Scientist: The target is a hotdog-fold thioesterase from Flavobacteriia, and the binder is a nanobody. The chemical problem is a mixed surface: nonpolar side chains from a helix and a strand lie beside acidic groups and exposed backbone. A binder has to cover the greasy part without burying charge that goes unanswered. These are the sequences, each numbered sequentially from its first residue, not by an antibody scheme.
Target: METLEITYTDVGDNFMTASMPVTSKVHQPDGVLNGGATVALAESLGGAASHVFVDTSKYLVRGVEIAANHLKSVRSGHVHAKAVLLHKGRTLQLWDIKVTDDEGNLISVVKLTNILLPKS
Starting nanobody: QVQLVETGGGSVQAGDSLTLSCAASERSSNFFLMGWYRQVPGKEREPVAALLVGGGRANYADSVEGRFTISRDNAKNTMYLRMSSLKPEDTAVYYCAALGVGGIADALGYWGQGTQVTVSS

A model of the two together, with the target as the first chain:
């Protein structure tokens, strides 16, 4: 995660935000942001957000599924992710994660499902 | 091993002030969030106040906003919760907590042992 330079920027009751610079470290060969790096940003953010709202002395948070649609290419600047909690049950959390460029244009949409497992 | 140690708990009367301190046993650059949680017996721990390490921005539960202030002294690796205008419903065990980056979709949780705050009417 340090290699991607992800920074968590805000946290609230049902959301968390992060940003990541778009540099050659995250480019694919044609010089645009690698979609896998965008997924890594979203999963990192959703994982962190899931822990904020969980008693981690009693529960382990584990990823179940992540699904992403990449809508726009980005070459430079930063990308910004906002995770909004769509559902929190006893065992499942569903996050809606939108990734935008510096101008606010939507570049990817991600759904993340995490599960809460009791610690033994 | 990183340990978090709370101090400053105790018994006070409604309207009084109390400041909690949380010292980390080691400097750790992996924390992205630090905060205070509290637990009333029979209930889950609930967040009270949180501070993003890199940004200095603070967030508060509605029930304590305007009365509690979270702050951090980075040089001493110590976090504080200043509680003023205390009410009997603030009675709880208060826990210092930190979240660190453990990997993709993981975050490490660190917790202190807790300090009792009791507010009498």
């Amino acid at each position: 995660m340090e290699t991607l330079e992800i920074t968590y920027t805000d946290v609230g009751d049902n959301f968390m935000t992060a940003s990541m610079p778009v540099t050659s470290k995250v480019h694919q060969p044609d010089g645009v942001l690698n979609g896998g790096a965008t997924v890594a940003l979203a999963e990192s953010l959703g994982g962190a957000a899931s822990h904020v709202f969980v008693d981690t002395s009693k529960y382990l948070v584990r990823g179940v599924e992540i699904a992403a649609n990449h809508l726009k290419s980005v070459r430079s600047g930063h990308v910004h992710a906002k995770a909004v909690l769509l559902h929190k049950g006893r065992t499942l959390q569903l996050w809606d994660i939108k990734v935008t460029d510096d101008e606010g244009n939507l570049i990817s949409v991600v759904k993340l499902t995490n599960i809460l497992l009791p610690k033994s | 091993q990183v340990q978090l140690v709370e101090t400053g708990g105790g018994s006070v009367q409604a309207g009084d002030s109390l400041t909690l301190s949380c010292a980390a046993s080691e400097r750790s650059s992996n924390f992205f969030l630090m905060g205070w949680y509290r637990q009333v017996p029979g209930k889950e721990r609930e967040p009270v106040a949180a501070l993003l390490v890199g940004g200095g921005r603070a967030n508060y539960a509605d029930s304590v906003e305007g009365r509690f202030t979270i702050s951090r002294d980075n040089a001493k690796n110590t976090m504080y919760l200043r509680m003023s205008s205390l009410k009997p419903e603030d009675t709880a065990v208060y826990y210092c907590a930190a979240l660190g980056v453990g990997g993709i979709a993981d975050a490490l949780g660190y917790w202190g042992q807790g300090t009792q705050v009791t507010v009498s009417s």

Colleague: Everything here about structure and binding is computed, not measured; whether any of these designs really binds is unknown. In the starting model, the binder's Phe32 and Leu52 cover the target's Tyr8 region, Leu99 sits against His51 and Val52, and Arg57 pairs with Asp10. The starting design is the first incumbent.

Scientist: The first design makes two replacements, Leu33 to Tyr in CDR1 and Leu52 to Phe in CDR2. Leu33 only grazes the target's Val11 and Val52, while Leu52 packs against Tyr8, Thr9 and Asp10. What does the pair do to the interaction?

Colleague: It is predicted to loosen it, so the incumbent stays. The model no longer places either new side chain dependably against the target. Perhaps the larger rings fit poorly where leucines sat, but the pair can't be divided into separate effects.

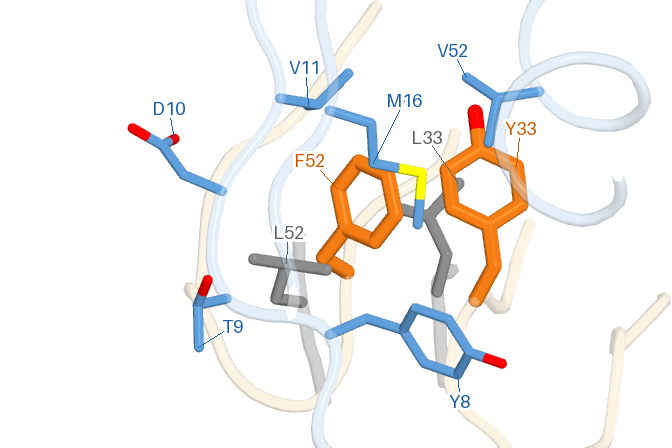
Close-up of Leu33 to Tyr and Leu52 to Phe, with the old side chains in gray, the new ones in orange and the target's Tyr8, Thr9, Asp10, Val11, Met16 and Val52 in blue. Throughout, dashed lines are the polar contacts of just the one model drawn; only those that persist from model to model count as bonds in the text.

Scientist: Now Leu52 to Tyr together with Arg57 to Gln, both in CDR2. Leu52 has the contacts just described, and Arg57 packs on the target's Asp10 and forms a salt bridge with it. How does this design compare with the incumbent?

Colleague: It is predicted to bind worse, and the incumbent stays. Neither new residue gets a trustworthy placement. Glutamine is neutral and can't keep the salt bridge to Asp10, which may contribute, though the change at Leu52 could matter as much.

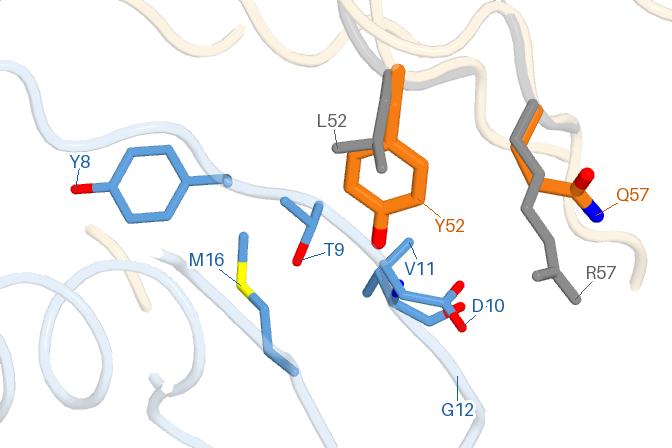
Close-up of Leu52 to Tyr and Arg57 to Gln, laid onto the earlier design's pose, with the target's Tyr8, Thr9, Asp10, Val11, Gly12 and Met16.

Scientist: Next is one replacement in CDR3, Val101 to Arg. Val101 has no steady contact with the target. Would you expect arginine to help the binder engage?

Colleague: Yes, the prediction is that it helps, and this design becomes the incumbent. The Arg101 side chain hydrogen-bonds to the backbone of the target's Ile6 and packs on Tyr8. A likely reason is that a long, polar side chain finds partners that the short valine doesn't reach.

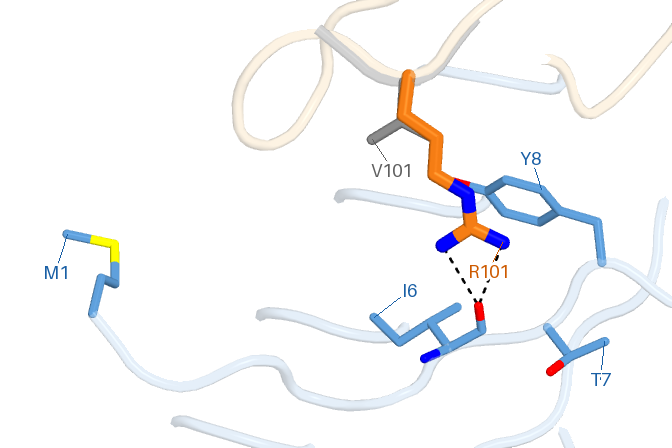
Close-up of Val101 to Arg, with the target's Met1, Ile6, Thr7 and Tyr8.

Scientist: With Arg101 in place, take its neighbour: Gly100 to Ala. Gly100 makes no steady target contact either. True or false: this design outperforms the incumbent?

Colleague: True, by prediction, and Ala100 is carried forward. Yet Ala100 makes no steady contact of its own, so the contacts don't explain the gain. Alanine is less flexible than glycine, which might steady the loop, but nothing in the interface confirms that.

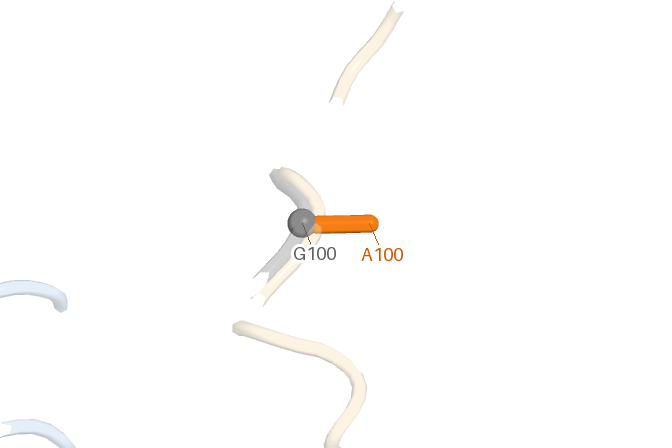
Close-up of Gly100 to Ala, where no target residue is close enough to be drawn.

Scientist: Staying in CDR3, consider Leu99 to Ile. Leu99 packs on the target's His51 and Val52. What does this replacement do to the interaction?

Colleague: It is predicted to loosen it greatly, and Leu99 stays. The model loses a reliable placement for residue 99. Isoleucine is as greasy as leucine, so polarity isn't the issue; the different branching may suit this setting badly.

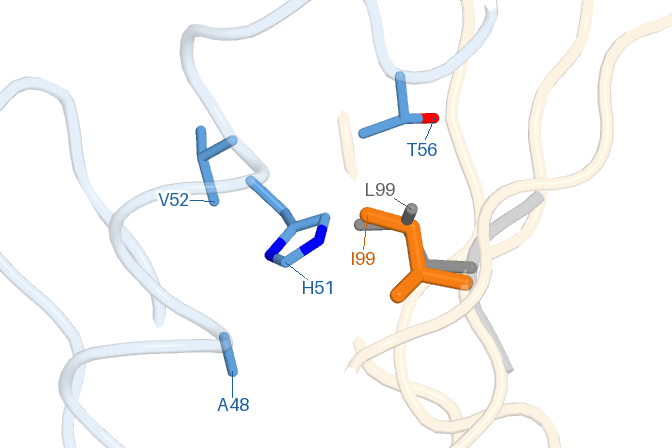
Close-up of Leu99 to Ile, with the target's Ala48, His51, Val52 and Thr56.

Scientist: Back to CDR2, with Leu52 to Asp as the only replacement. Leu52 still packs on the target's Tyr8, Thr9 and Asp10. How does the design compare with the incumbent?

Colleague: Far worse, according to the prediction, so Leu52 remains. Asp52 has no dependable position at the interface. The probable cost is putting a charged group where a nonpolar one was packed, with the target's own Asp10 close by.

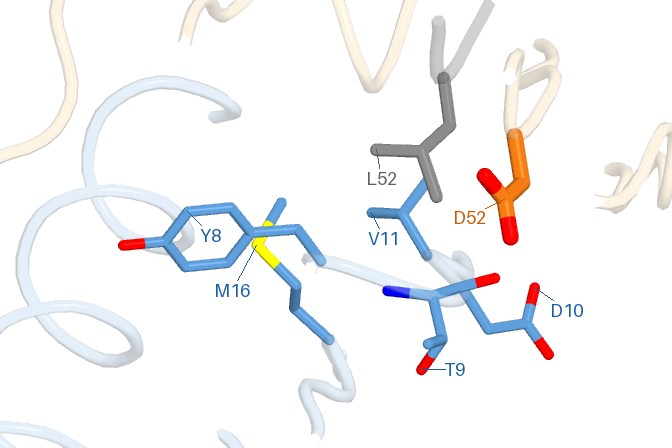
Close-up of Leu52 to Asp, with the target's Tyr8, Thr9, Asp10, Val11 and Met16.

Scientist: In CDR1, Phe32 to Met. Phe32 lies against the target's Tyr8, Met16 and Ala48. Methionine is also nonpolar, so would you expect it to help?

Colleague: No, it is predicted to hinder engagement severely, and Phe32 is kept. The modelled contacts of residue 32 can no longer be relied on. Methionine keeps the greasy character but loses the aromatic ring, which suggests that the ring matters here.

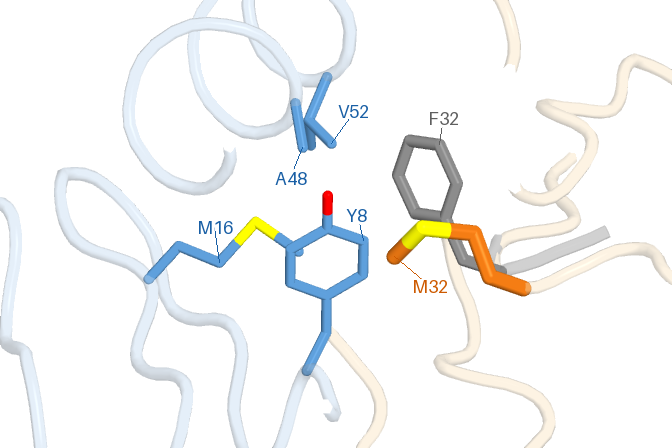
Close-up of Phe32 to Met, laid onto the earlier design's pose, with the target's Tyr8, Met16, Ala48 and Val52.

Scientist: If a negative charge is the trouble at position 52, a positive one might pair with Asp10. True or false: Leu52 to Lys, replacing the leucine that packs on Tyr8, Thr9 and Asp10, outperforms the incumbent?

Colleague: False; it is predicted to underperform by a wide margin, and Leu52 stays. Lys52 finds no settled place against the target. Opposite charge to Asp10 doesn't rescue it, so the likelier common problem is charge in place of a packed nonpolar side chain.

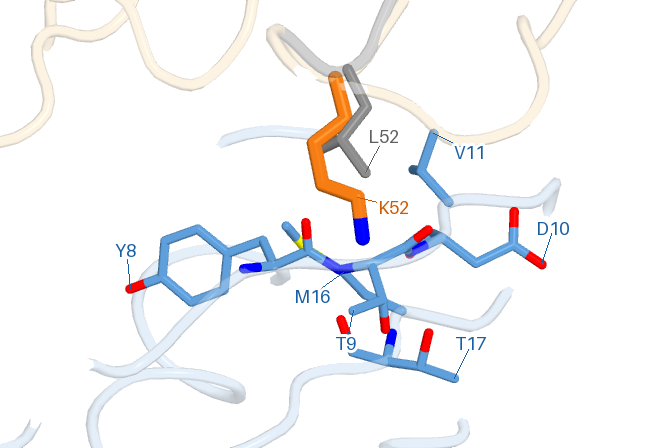
Close-up of Leu52 to Lys, laid onto the earlier design's pose, with the target's Tyr8, Thr9, Asp10, Val11, Met16 and Thr17.

Scientist: Position 32 again, this time Phe32 to Asn, swapping the ring on Tyr8, Met16 and Ala48 for a small polar side chain. What does that do to the interaction?

Colleague: The prediction is a large loosening, so the incumbent is unchanged. Asn32 isn't placed with any confidence. Asparagine has neither the ring nor the nonpolar surface that Phe32 offers, which probably accounts for the loss.

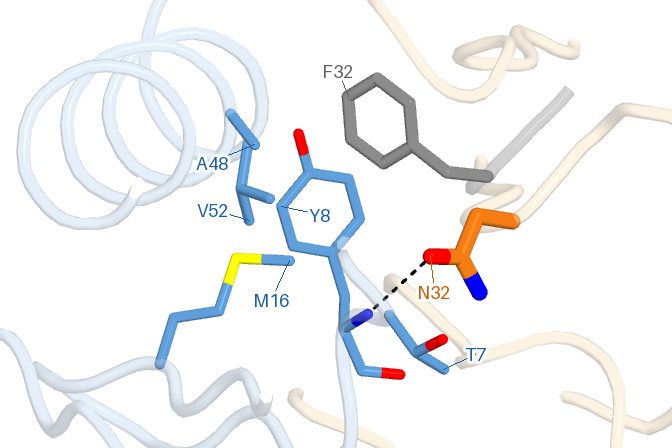
Close-up of Phe32 to Asn, with the target's Thr7, Tyr8, Met16, Ala48 and Val52.

Scientist: Two CDR3 replacements together: Ile104 to Lys and Gly109 to Val. Ile104 packs on the target's Met1 and Glu43, and Gly109 just brushes Thr56. How does the pair fare against the incumbent?

Colleague: It is predicted to bind far worse, and neither is kept. Both new side chains lack a believable position. Lysine could in principle answer Glu43, but it also gives up nonpolar contact with Met1. Which replacement does the damage can't be told from this design.

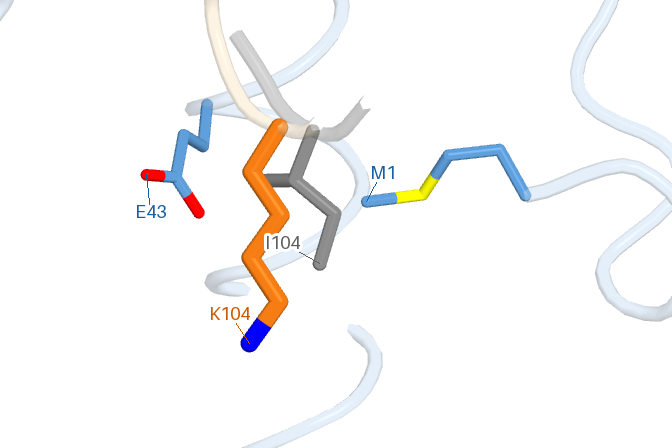
Close-up of Ile104 to Lys, with the target's Met1 and Glu43.

Scientist: Then Leu33 to Ile alone, in CDR1. In the incumbent, Leu33 packs on the target's Val52. Would you expect this small change of shape to help?

Colleague: No, it is predicted to hinder engagement strongly, so Leu33 stays. Ile33 does get a modelled contact, but with Val11 instead of Val52. The altered side-chain shape may favor that shift, though the shift alone hardly explains so large a loss.

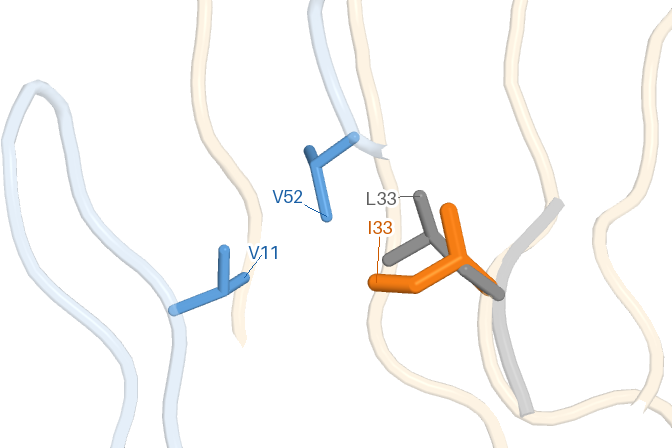
Close-up of Leu33 to Ile, with the target's Val11 and Val52.

Scientist: What about keeping the ring at position 32 and adding a hydroxyl, Phe32 to Tyr? Phe32 touches Tyr8, Met16 and Ala48. True or false: it outperforms the incumbent?

Colleague: False; the two are predicted to tie, and Phe32 is retained. Tyr32 keeps all those contacts, and its side chain adds a hydrogen bond to the backbone of Ala48. Elsewhere, the binder's Glu44 loses its salt bridge with the target's Lys58, which may offset the gain.

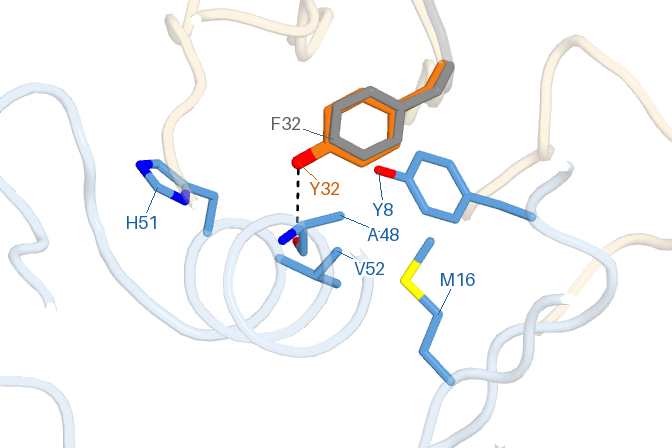
Close-up of Phe32 to Tyr, with the target's Tyr8, Met16, Ala48, His51 and Val52.

Scientist: Now a pair across two loops: Gly55 to Thr in CDR2 and Ala107 to Phe in CDR3. Gly55 has no steady target contact; Ala107 packs on His51. What does the pair do to the interaction?

Colleague: It is predicted to tighten it, and both replacements enter the incumbent. Thr55 packs on the target's Thr9, and its side chain hydrogen-bonds to that residue's backbone. Phe107 spreads over Ser44, Gly47, Ala48 and His51. Added polar and aromatic contact is a plausible reason, but the two shares can't be separated.

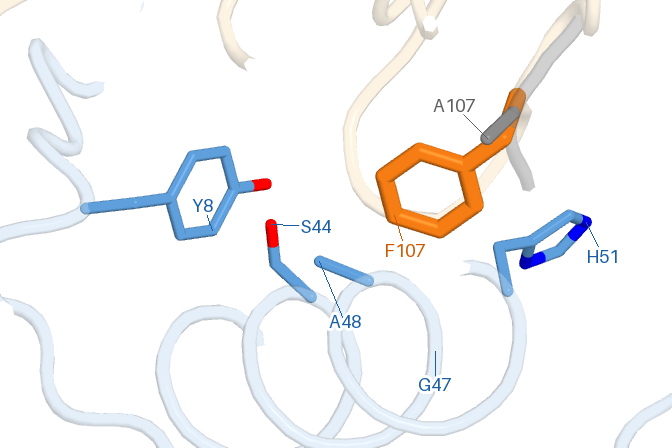
Close-up of Ala107 to Phe, with the target's Tyr8, Ser44, Gly47, Ala48 and His51.

Scientist: Leu99 to Ile returns, now alongside Gly109 to Ser. Leu99 packs on His51 and Val52, and Gly109 barely meets Thr56. How does this design compare with the incumbent?

Colleague: It is predicted to bind better, and both replacements are carried forward. Ile99 now holds the same contacts with His51 and Val52, and Ser109 hydrogen-bonds to Thr56. Serine's hydroxyl may help, but the background also differs from the one where Ile99 did badly, so its change of fortune has no isolated cause.

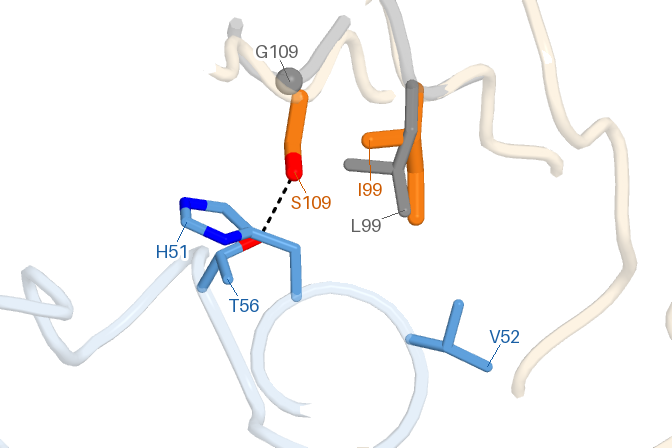
Close-up of Leu99 to Ile and Gly109 to Ser, with the target's His51, Val52 and Thr56.

Scientist: Ile104 to Thr next. In this incumbent, Ile104 packs on the target's Leu4 and Ala40, and its own backbone hydrogen-bonds to Ser44. Would threonine help?

Colleague: No, predicted engagement seems unaffected, and Ile104 stays. Thr104 loses the contact with Leu4 but keeps Ala40 and the backbone hydrogen bond to Ser44. Those retained contacts may be why a smaller, more polar side chain is tolerated.

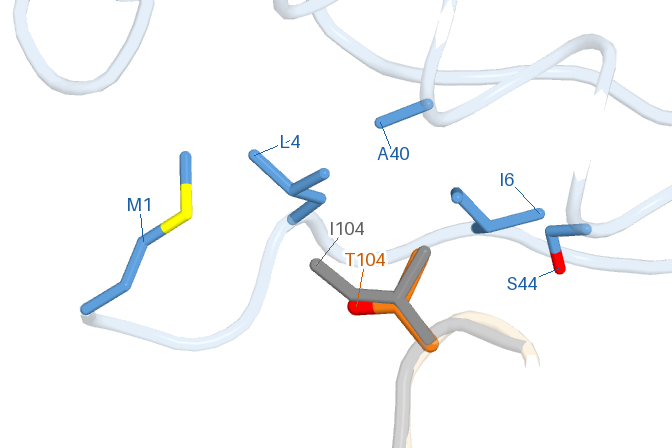
Close-up of Ile104 to Thr, with the target's Met1, Leu4, Ile6, Ala40 and Ser44.

Scientist: And Leu33 to Ala, trimming the side chain that packs on Val52. True or false: it outperforms the incumbent?

Colleague: False; a tie is predicted, and Leu33 is kept. Ala33 only skims Val52, as its small size would suggest. Phe32 now reaches Val52 and Arg57 packs on Asp10 again, while Glu44 loses its contacts with Asp55 and Tyr59. These shifts may roughly cancel.

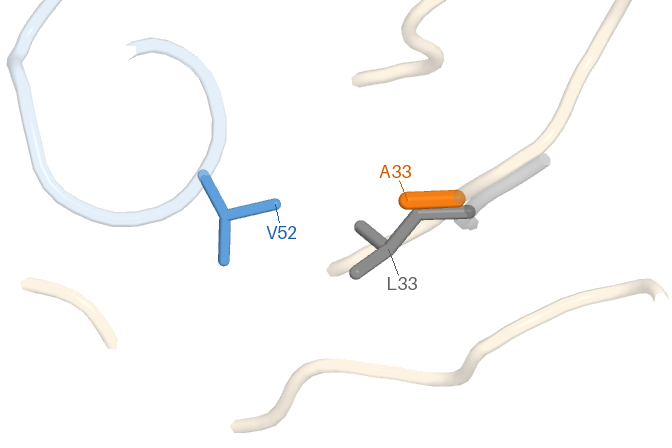
Close-up of Leu33 to Ala, with the target's Val52.

Scientist: Which design stands as the overall best?

Colleague: The one with Thr55, Ile99, Ala100, Arg101, Phe107 and Ser109. It is predicted to bind far better than the starting design, with a confidently modelled interface.
Final nanobody: QVQLVETGGGSVQAGDSLTLSCAASERSSNFFLMGWYRQVPGKEREPVAALLVGTGRANYADSVEGRFTISRDNAKNTMYLRMSSLKPEDTAVYYCAAIARGGIADFLSYWGQGTQVTVSS

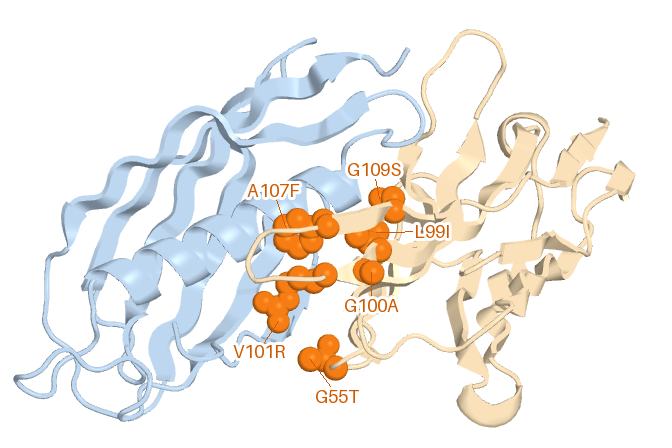
The whole final complex, with the target in pale blue, the binder in pale orange and the side chains that differ from the start as orange spheres.

Scientist: So what does this target want from a binder?

Colleague: The predictions favor an aromatic side chain at position 32, against Tyr8, Met16 and Ala48: Phe and Tyr tie there, while Met and Asn fail badly. They favor leucine at 52, over Tyr8, Thr9 and Asp10. Either charge is costly there, and the aromatic replacements also lose, though only in company with other changes. Near Asp10, keeping Arg57 is sensible, but its removal was never tested alone.

In CDR3, Arg101 is a clear predicted gain, reaching the Ile6 backbone and Tyr8. Phe107 over the Ser44 to His51 helix and Thr55 beside Thr9 are favored as a pair, as are Ile99 and Ser109. Ile99 deserves caution, because alone in an earlier background it is strongly disfavored. Ala100 helps without a visible contact.

Position 33 tolerates Leu or Ala but not Ile, so similar greasiness doesn't guarantee a similar result. At 104, Ile and Thr tie; Lys appears only in a failed pair. The advice is to keep nonpolar contacts nonpolar, place polar groups where partners exist, and retest a replacement when its surroundings change.